The target is an ArsR/SmtB family transcription factor from the Rhizobium/Agrobacterium group.

Target sequence: MRLDGQTISNAATLLSAMENPKRLVILQILLEGEMPVGQLSQKVGLSQSALSQHLSKLRSAKLVQTRRDAQTIYYFSHSEAVRRLLATLEEIFVERPAVRLSNSVQ

Starting nanobody sequence: QGQLVESGGGLVQPGGSLRLSCADAGDGFEYYAMAWYRQAPGKERELVARIFATGGINYADFVKGRFTISRDNAKSTLYLQMNSLKPEDTAMYYCARRLLFIPDKTYWGQGTRVTVSA

Backbone model:
Amino acid sequence: MRLDGQTISNAATLLSAMENPKRLVILQILLEGEMPVGQLSQKVGLSQSALSQHLSKLRSAKLVQTRRDAQTIYYFSHSEAVRRLLATLEEIFVERPAVRLSNSVQ
Amino acid sequence: QGQLVESGGGLVQPGGSLRLSCADAGDGFEYYAMAWYRQAPGKERELVARIFATGGINYADFVKGRFTISRDNAKSTLYLQMNSLKPEDTAMYYCARRLLFIPDKTYWGQGTRVTVSA
Repeated sequence: MRLDGQTISNAATLLSAMENPKRLVILQILLEGEMPVGQLSQKVGLSQSALSQHLSKLRSAKLVQTRRDAQTIYYFSHSEAVRRLLATLEEIFVERPAVRLSNSVQ
Repeated sequence: QGQLVESGGGLVQPGGSLRLSCADAGDGFEYYAMAWYRQAPGKERELVARIFATGGINYADFVKGRFTISRDNAKSTLYLQMNSLKPEDTAMYYCARRLLFIPDKTYWGQGTRVTVSA
């Protein structure tokens, strides 16, 4: 199997959306079940303003979705790609000493 | 969130065998690392074996080839085949699912008791 330009671009977009410690936590929470924004803010330890910025990046990458019930907006994730990547990261970091990874600062 | 239910424990003689099962009622079983832990009276829980979603497996040193962890993703079930059991294996055995990216969050079953005595 070969990676073409579109596949490489899609992979980079996915990784860019996930490259933040808070976004990794948000994704794992939302894969476990849907959650209202206020509760998610409390659970992640972010202001709602900061959380909103992270959720916007995740929505733009199509890694999370929303559902409205009256005045409440729920977030959730059904992304299989995210599930597989988180599983791989778990094996990398749980089995051995921390792996040093480069973080690019924009 | 899933609920973990262990079964298959019991009383067995030294040298005997038991097969433990853990059913996960939650979604996404195939994407989680799963583990068996045990706790003898007066001791802390200790890892027995872990199987990752990718297929990687870790055993505690005391297992020494006597136990085999496996999973059946289609049935959302984790297994521990325990052979050549010794009295020191007597413990409460727990199924666990850890959420790596939510700090200190582990889902535990209620446990199944294994007693190995002459």

All structures and binding outcomes here are computed predictions, not experimental measurements.

## Design 1

Problem: The template, meaning the best design so far, is initially the starting nanobody. Its F52 (CDR2) rests on target E90, E91 and V94, and its R97 (CDR3) forms a salt bridge with target E32. Does F52->K/R97->K strengthen, weaken or preserve predicted binding?

Solution: It weakens it, by this estimate, so the template stays. No reliable pose emerges. Lysine could complement these glutamates, but charge apparently cannot replace the original contacts.

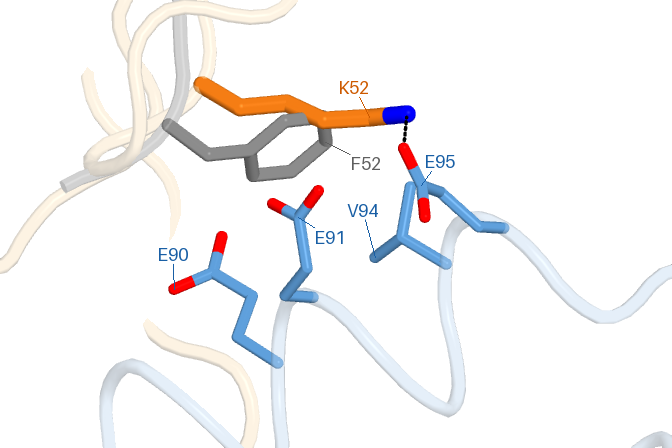
F52->K is shown by target E90, E91 and V94, with the old side chain gray, the new one orange and target residues blue. Here and below, any dashes link polar atoms that lie close in one sampled model; a bond that most other predictions lack is treated as absent in the text.

## Design 2

Problem: Binder F52 covers target E90, E91 and V94, N58 grazes target E95, and F101 contacts target L24, Q28, L86 and L89. Is predicted binding lower or higher after F52->Y/N58->R/F101->S?

Solution: Lower, and the template stands. The binder's placement is uncertain. Serine may leave the target's leucine patch uncovered, though any of the mutations could contribute.

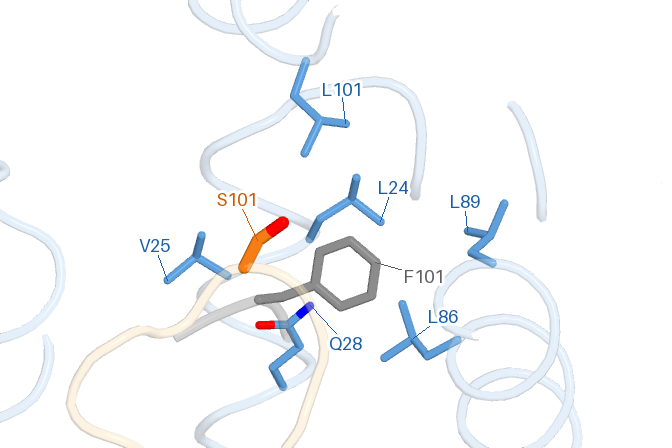
F101->S is shown near target L24, Q28, L86 and L89.

## Design 3

Problem: In CDR3, L100 touches target E90 and V94, F101 occupies the leucine patch, and both backbones hydrogen-bond to target Q28. Will L100->I/F101->Y let the binder engage more strongly?

Solution: No, about as strongly in the prediction, so neither is kept. I100 retains only target E90, while Y101 loses target L89 but hydrogen-bonds to the backbones of target L86 and E90. Gains and losses may cancel.

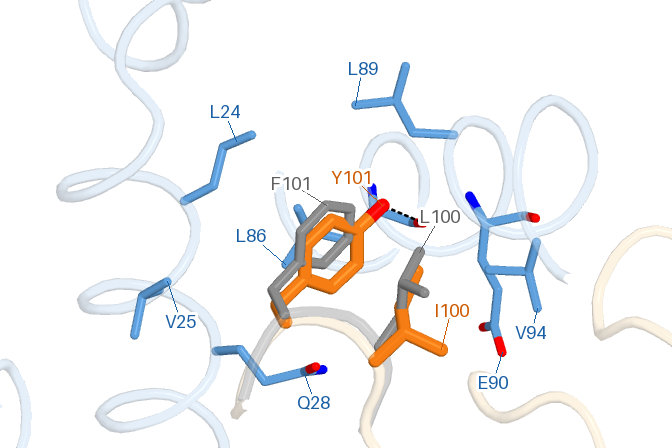
L100->I/F101->Y is shown with target L24, Q28, L86 and E90.

## Design 4

Problem: Binder A33 (CDR1) and G56 (CDR2) only brush target E90 and E91, respectively, while F101 sits on the leucine patch. Is the A33->H/G56->N/F101->Y version a better binder than the template?

Solution: No, it is predicted to be poorer and is dropped. Its pose is unresolved. Since Y101 is tolerated in Design 3, suspicion falls on enlarging the small residues at 33 and 56.

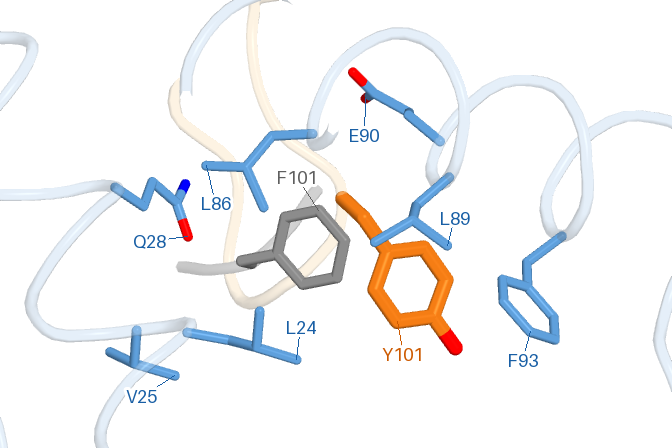
F101->Y is shown among target L24, Q28, L86 and L89.

## Design 5

Problem: Binder L100 meets target Q28, E90 and V94, while D104, also in CDR3, has no lasting partner. What is your estimate for L100->F/D104->E: stronger, weaker or preserved binding?

Solution: Stronger, by this estimate, and this becomes the template. F100 lies against target E90, F93 and V94, although binder F101 loses its backbone hydrogen bond to target Q28. E104 remains unengaged. Broader hydrophobic contact from the ring is a plausible reason, but neither mutation is tested alone.

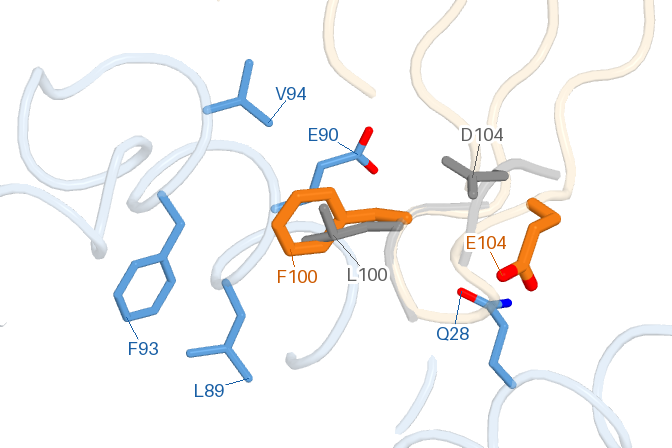
L100->F/D104->E is shown with target E90, F93 and V94.

## Design 6

Problem: Y31 in CDR1 leans on target E80 and R83. Is computed binding lower or higher after Y31->F?

Solution: Neither; it is essentially the same, and the template keeps Y31. F31 holds both contacts and adds target R84, suggesting that the hydroxyl is dispensable.

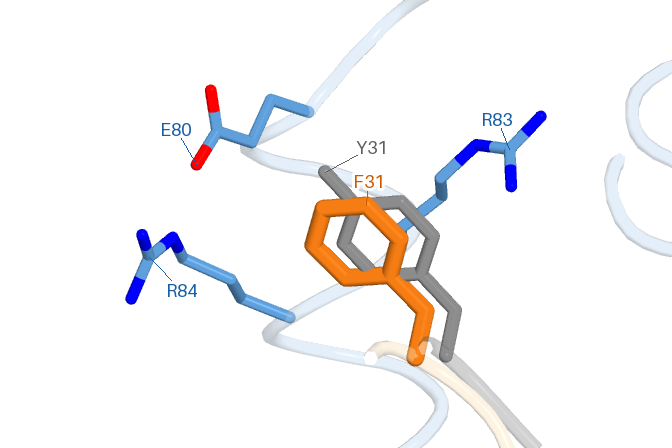
Y31->F is shown beside target E80, R83 and R84.

## Design 7

Problem: In this template, F52 touches target E91 and V94, and its CDR2 neighbor T54 hydrogen-bonds to target E91. Will F52->R/T54->Y let the binder engage more strongly?

Solution: No, far less strongly, as modelled, and both are discarded. There is no dependable pose to inspect. Losing the ring at 52 and crowding the hydrogen-bonding site at 54 may each hurt.

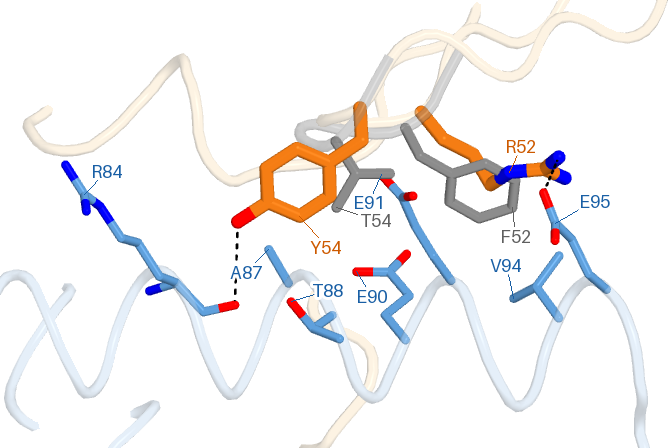
F52->R/T54->Y is shown near target A87, E91 and V94.

## Design 8

Problem: Binder T54 hydrogen-bonds to target E91, N58 skims target E95, and R97 pairs with target E32. Does T54->S/N58->F/R97->A give a better binder than the template?

Solution: No, a much poorer one is predicted, so the template stays. The complex is too uncertain to reveal why. Alanine cannot keep the salt bridge, but the CDR2 mutations may matter too.

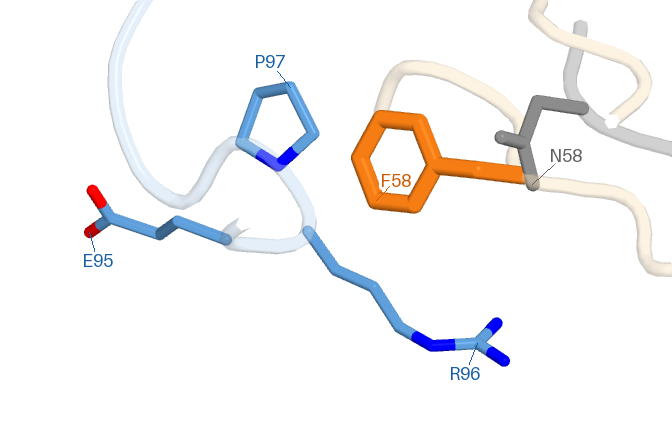
N58->F is shown beside target E95, R96 and P97.

## Design 9

Problem: G28 in CDR1 hardly reaches target R83, and binder F52 rests on target E91 and V94. Would you expect G28->Q/F52->H to strengthen, weaken or preserve binding?

Solution: It weakens it, by this estimate, and is not kept. No clear binding arrangement appears. Histidine may be too polar a substitute for phenylalanine, or losing glycine may strain CDR1.

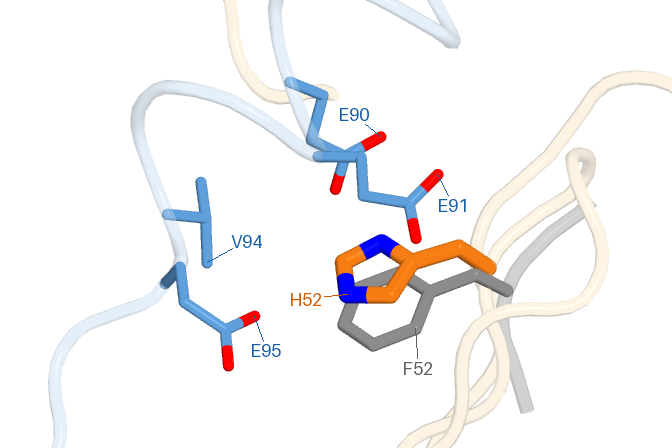
F52->H is shown with target E90, E91 and V94.

## Design 10

Problem: Binder Y31 contacts target E80 and R83, and F101 contacts target L24, Q28, L86 and L89. Is predicted binding lower or higher after Y31->F/F101->L?

Solution: Higher, and both enter the template. F31 adds target R84, and L101 settles on target L24, V25 and Q28. Binder F100 trades target F93 for L89. Because Y31->F alone is neutral, L101 probably drives the gain, perhaps by staying hydrophobic while leaving room for F100.

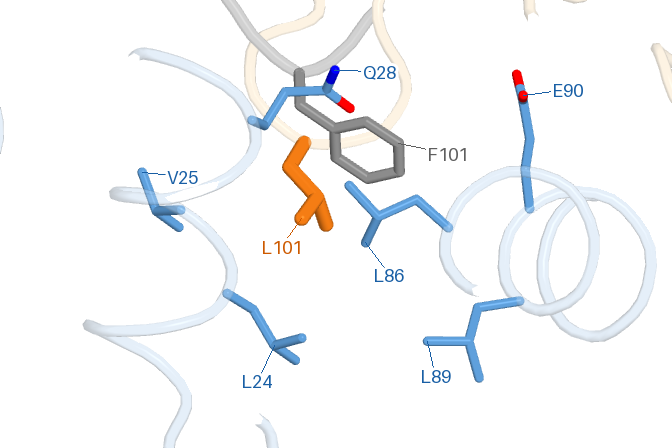
F101->L is shown among target L24, V25, Q28 and L89.

## Design 11

Problem: Binder F31 touches target E80, R83 and R84, T54 hydrogen-bonds to target E91, and L99 (CDR3) lies against target E32. Will F31->N/T54->P/L99->K make the binder engage more strongly?

Solution: No, less strongly in the prediction, so the template holds. N31 keeps only target R83, and P54 touches target A87 and E91 without the hydrogen bond. K99 gains a salt bridge to target E32, which seemingly fails to offset those losses.

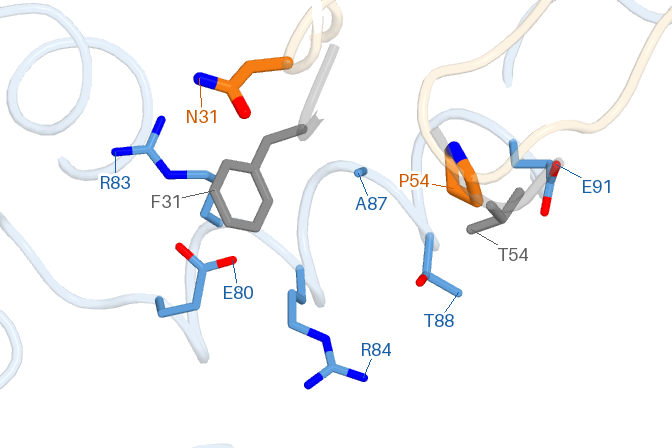
F31->N/T54->P is shown with target E80, R83, A87 and E91.

## Design 12

Problem: Binder F52 covers target E90, E91 and V94, and F100 covers target L89, E90 and V94. Is the F52->N/F100->L version better than the template?

Solution: No, its predicted binding is far poorer, and it is dropped. The binder cannot be placed reliably. Removing both rings probably strips much of the packing around target E90 and V94.

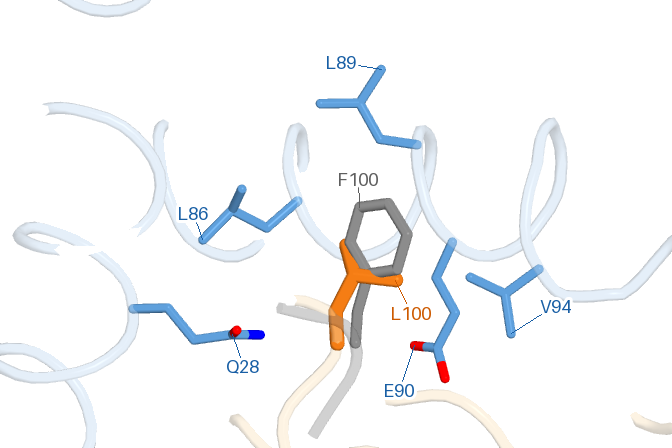
F100->L is shown near target L89, E90 and V94.

## Design 13

Problem: Binder R97 now only grazes target E32, while I102 in CDR3 contacts target Q28 and I29. Does R97->K/I102->L strengthen, weaken or preserve binding?

Solution: It preserves it, by this estimate, and the template is unchanged. L102 keeps the same partners, K97 has no persistent one, and binder K105 comes near the similarly charged target K43. These conservative mutations appear to disturb little.

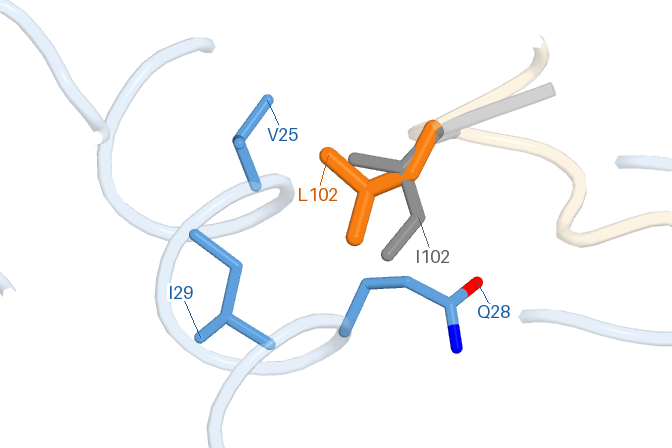
I102->L is shown beside target V25, Q28 and I29.

## Design 14

Problem: Binder L99 rests against target E32. Is modelled binding lower or higher after L99->V?

Solution: Higher, and V99 joins the template. It touches target Q28 as well as E32, and binder R98 gains a salt bridge to target E90. The shorter, beta-branched side chain may seat CDR3 more snugly against the target's helices.

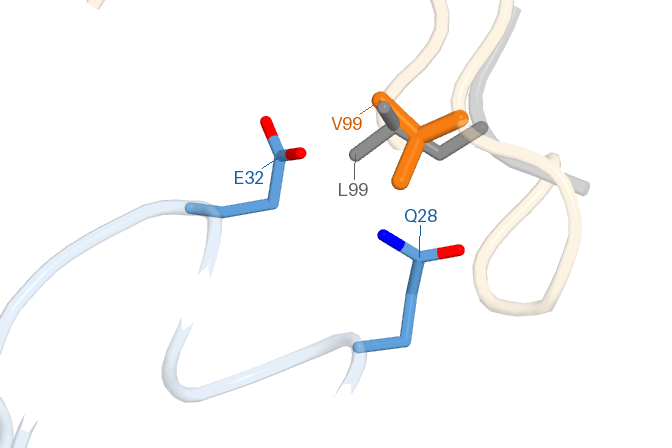
L99->V is shown with target Q28 and E32.

## Design 15

Problem: T106 in CDR3 makes no lasting contact with the target. Will T106->D let the binder engage more strongly?

Solution: No, about as strongly, as computed, so T106 stays. D106 also lacks a partner. Binder E104 gains a salt bridge to target K43 while binder R98 loses its bridge to target E90, possibly an even exchange.

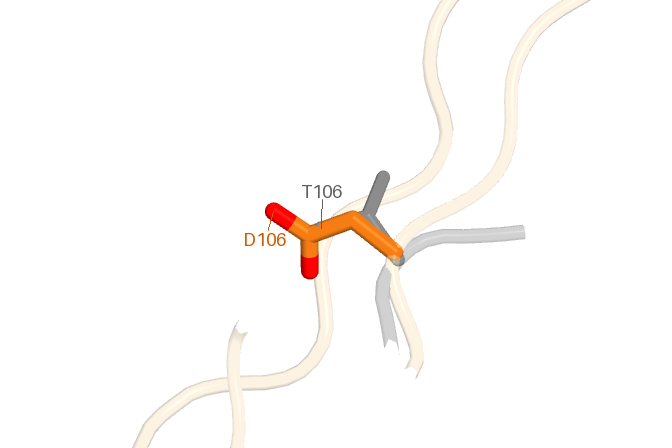
T106->D is shown with no target residue close enough to draw.

## Design 16

Problem: Binder F52 lies on target E90, E91 and V94, and F100 now spans target L86, L89, E90 and V94. Is F52->Y/F100->A an improvement on the template?

Solution: No, it is predicted to bind far more poorly and is discarded. No trustworthy pose results. Alanine presumably leaves a hydrophobic gap, although the added hydroxyl at 52 may also cost something.

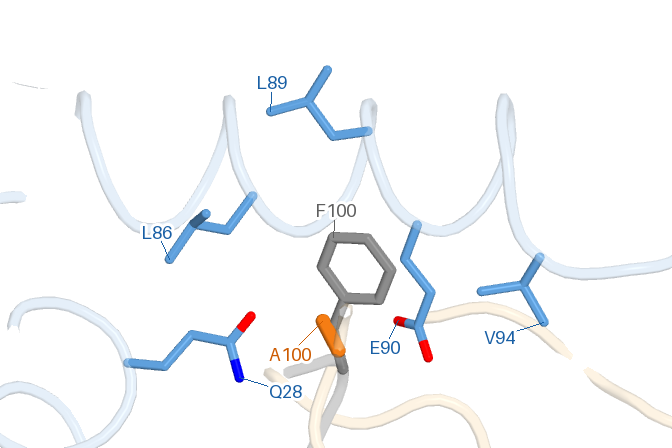
F100->A is shown among target L86, L89, E90 and V94.

## Design 17

Problem: In CDR3, R98 forms a salt bridge with target E90, I102 touches target Q28 and I29, and T106 has no partner. Is binding strengthened, weakened or preserved by R98->F/I102->V/T106->D?

Solution: Strengthened, by this estimate, and all three enter the template. F98 just brushes target E90, V102 keeps target Q28, and binder E104 pairs with target K43. Binder F31 and L101 lose target E80 and Q28, respectively. T106->D alone gives the same new salt bridge without benefit, which points toward 98, 102 or the combination. The contacts do not explain the gain.

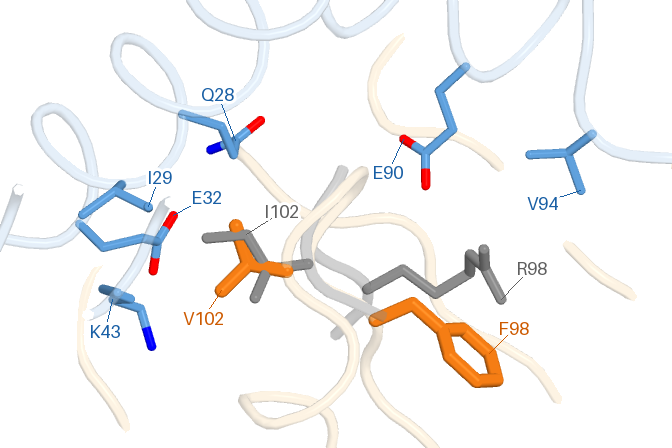
R98->F/I102->V is shown with target Q28, I29 and E90.

## Design 18

Problem: Binder F52 sits on target E90, E91 and V94, and K105 in CDR3 leans on target E32. Is predicted binding lower or higher after F52->L/K105->R?

Solution: Much lower, so the template stays. The binder shifts, bringing its W108 onto target V105, and L52 retains only target E91. R105 touches target I29 and forms a salt bridge with target E32, but approaches the positive target K43, which loses its bridge to binder E104. Reduced packing and charge repulsion may both contribute.

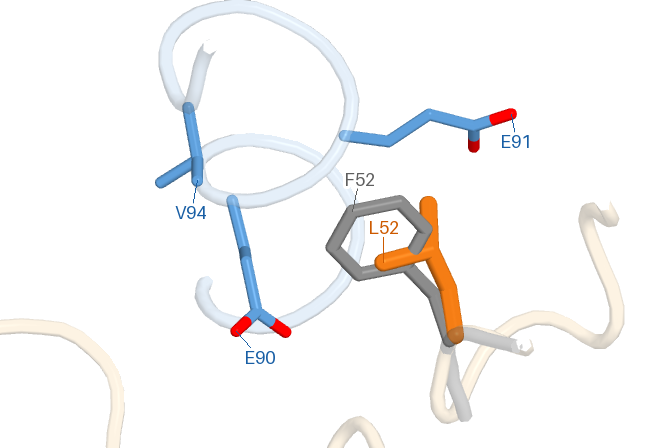
F52->L is shown beside target E90, E91 and V94.

## What the predictions favor

Design 17 is the best overall, with predicted binding far better than that of the start. It carries Y31->F/R98->F/L99->V/L100->F/F101->L/I102->V/D104->E/T106->D.

Final sequence: QGQLVESGGGLVQPGGSLRLSCADAGDGFEFYAMAWYRQAPGKERELVARIFATGGINYADFVKGRFTISRDNAKSTLYLQMNSLKPEDTAMYYCARFVFLVPEKDYWGQGTRVTVSA

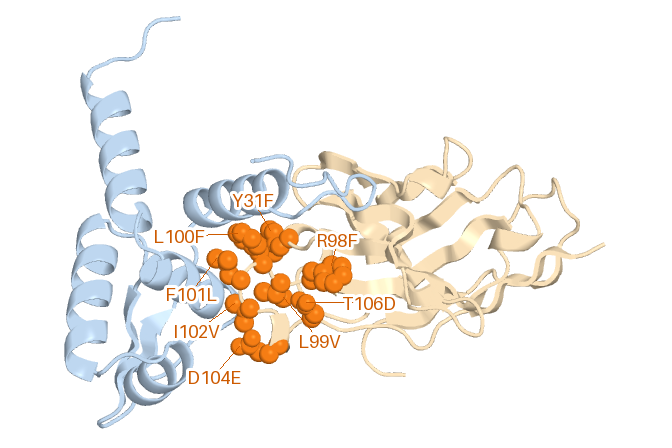
The final complex is shown with the target pale blue, the binder pale orange and side chains that differ from the start as orange spheres.

The predictions favor a hydrophobic CDR3 laid across the target's helices. They prefer an aromatic ring at binder position 100, against target L86, L89 and E90, flanked by smaller aliphatic residues: V99 on target Q28 and E32, L101 on target L24, and V102 on target Q28.

Elsewhere on the binder, they favor phenylalanine at 52 over target E90, E91 and V94, and an aromatic residue at 31 against target R83. Polar contacts complete the modelled interface, with binder T54 and Y32 hydrogen-bonding to target E91 and E32, respectively, and binder E104 pairing with target K43.

The main thing to avoid is replacing binder F52. Every design that does so has weaker predicted binding, although each also carries another mutation. Designs with very small residues at 100 or 101, or without T54, also fare worse, with the same caveat. Despite the target's many glutamates, the predictions give no support for trading hydrophobic packing for positive charge.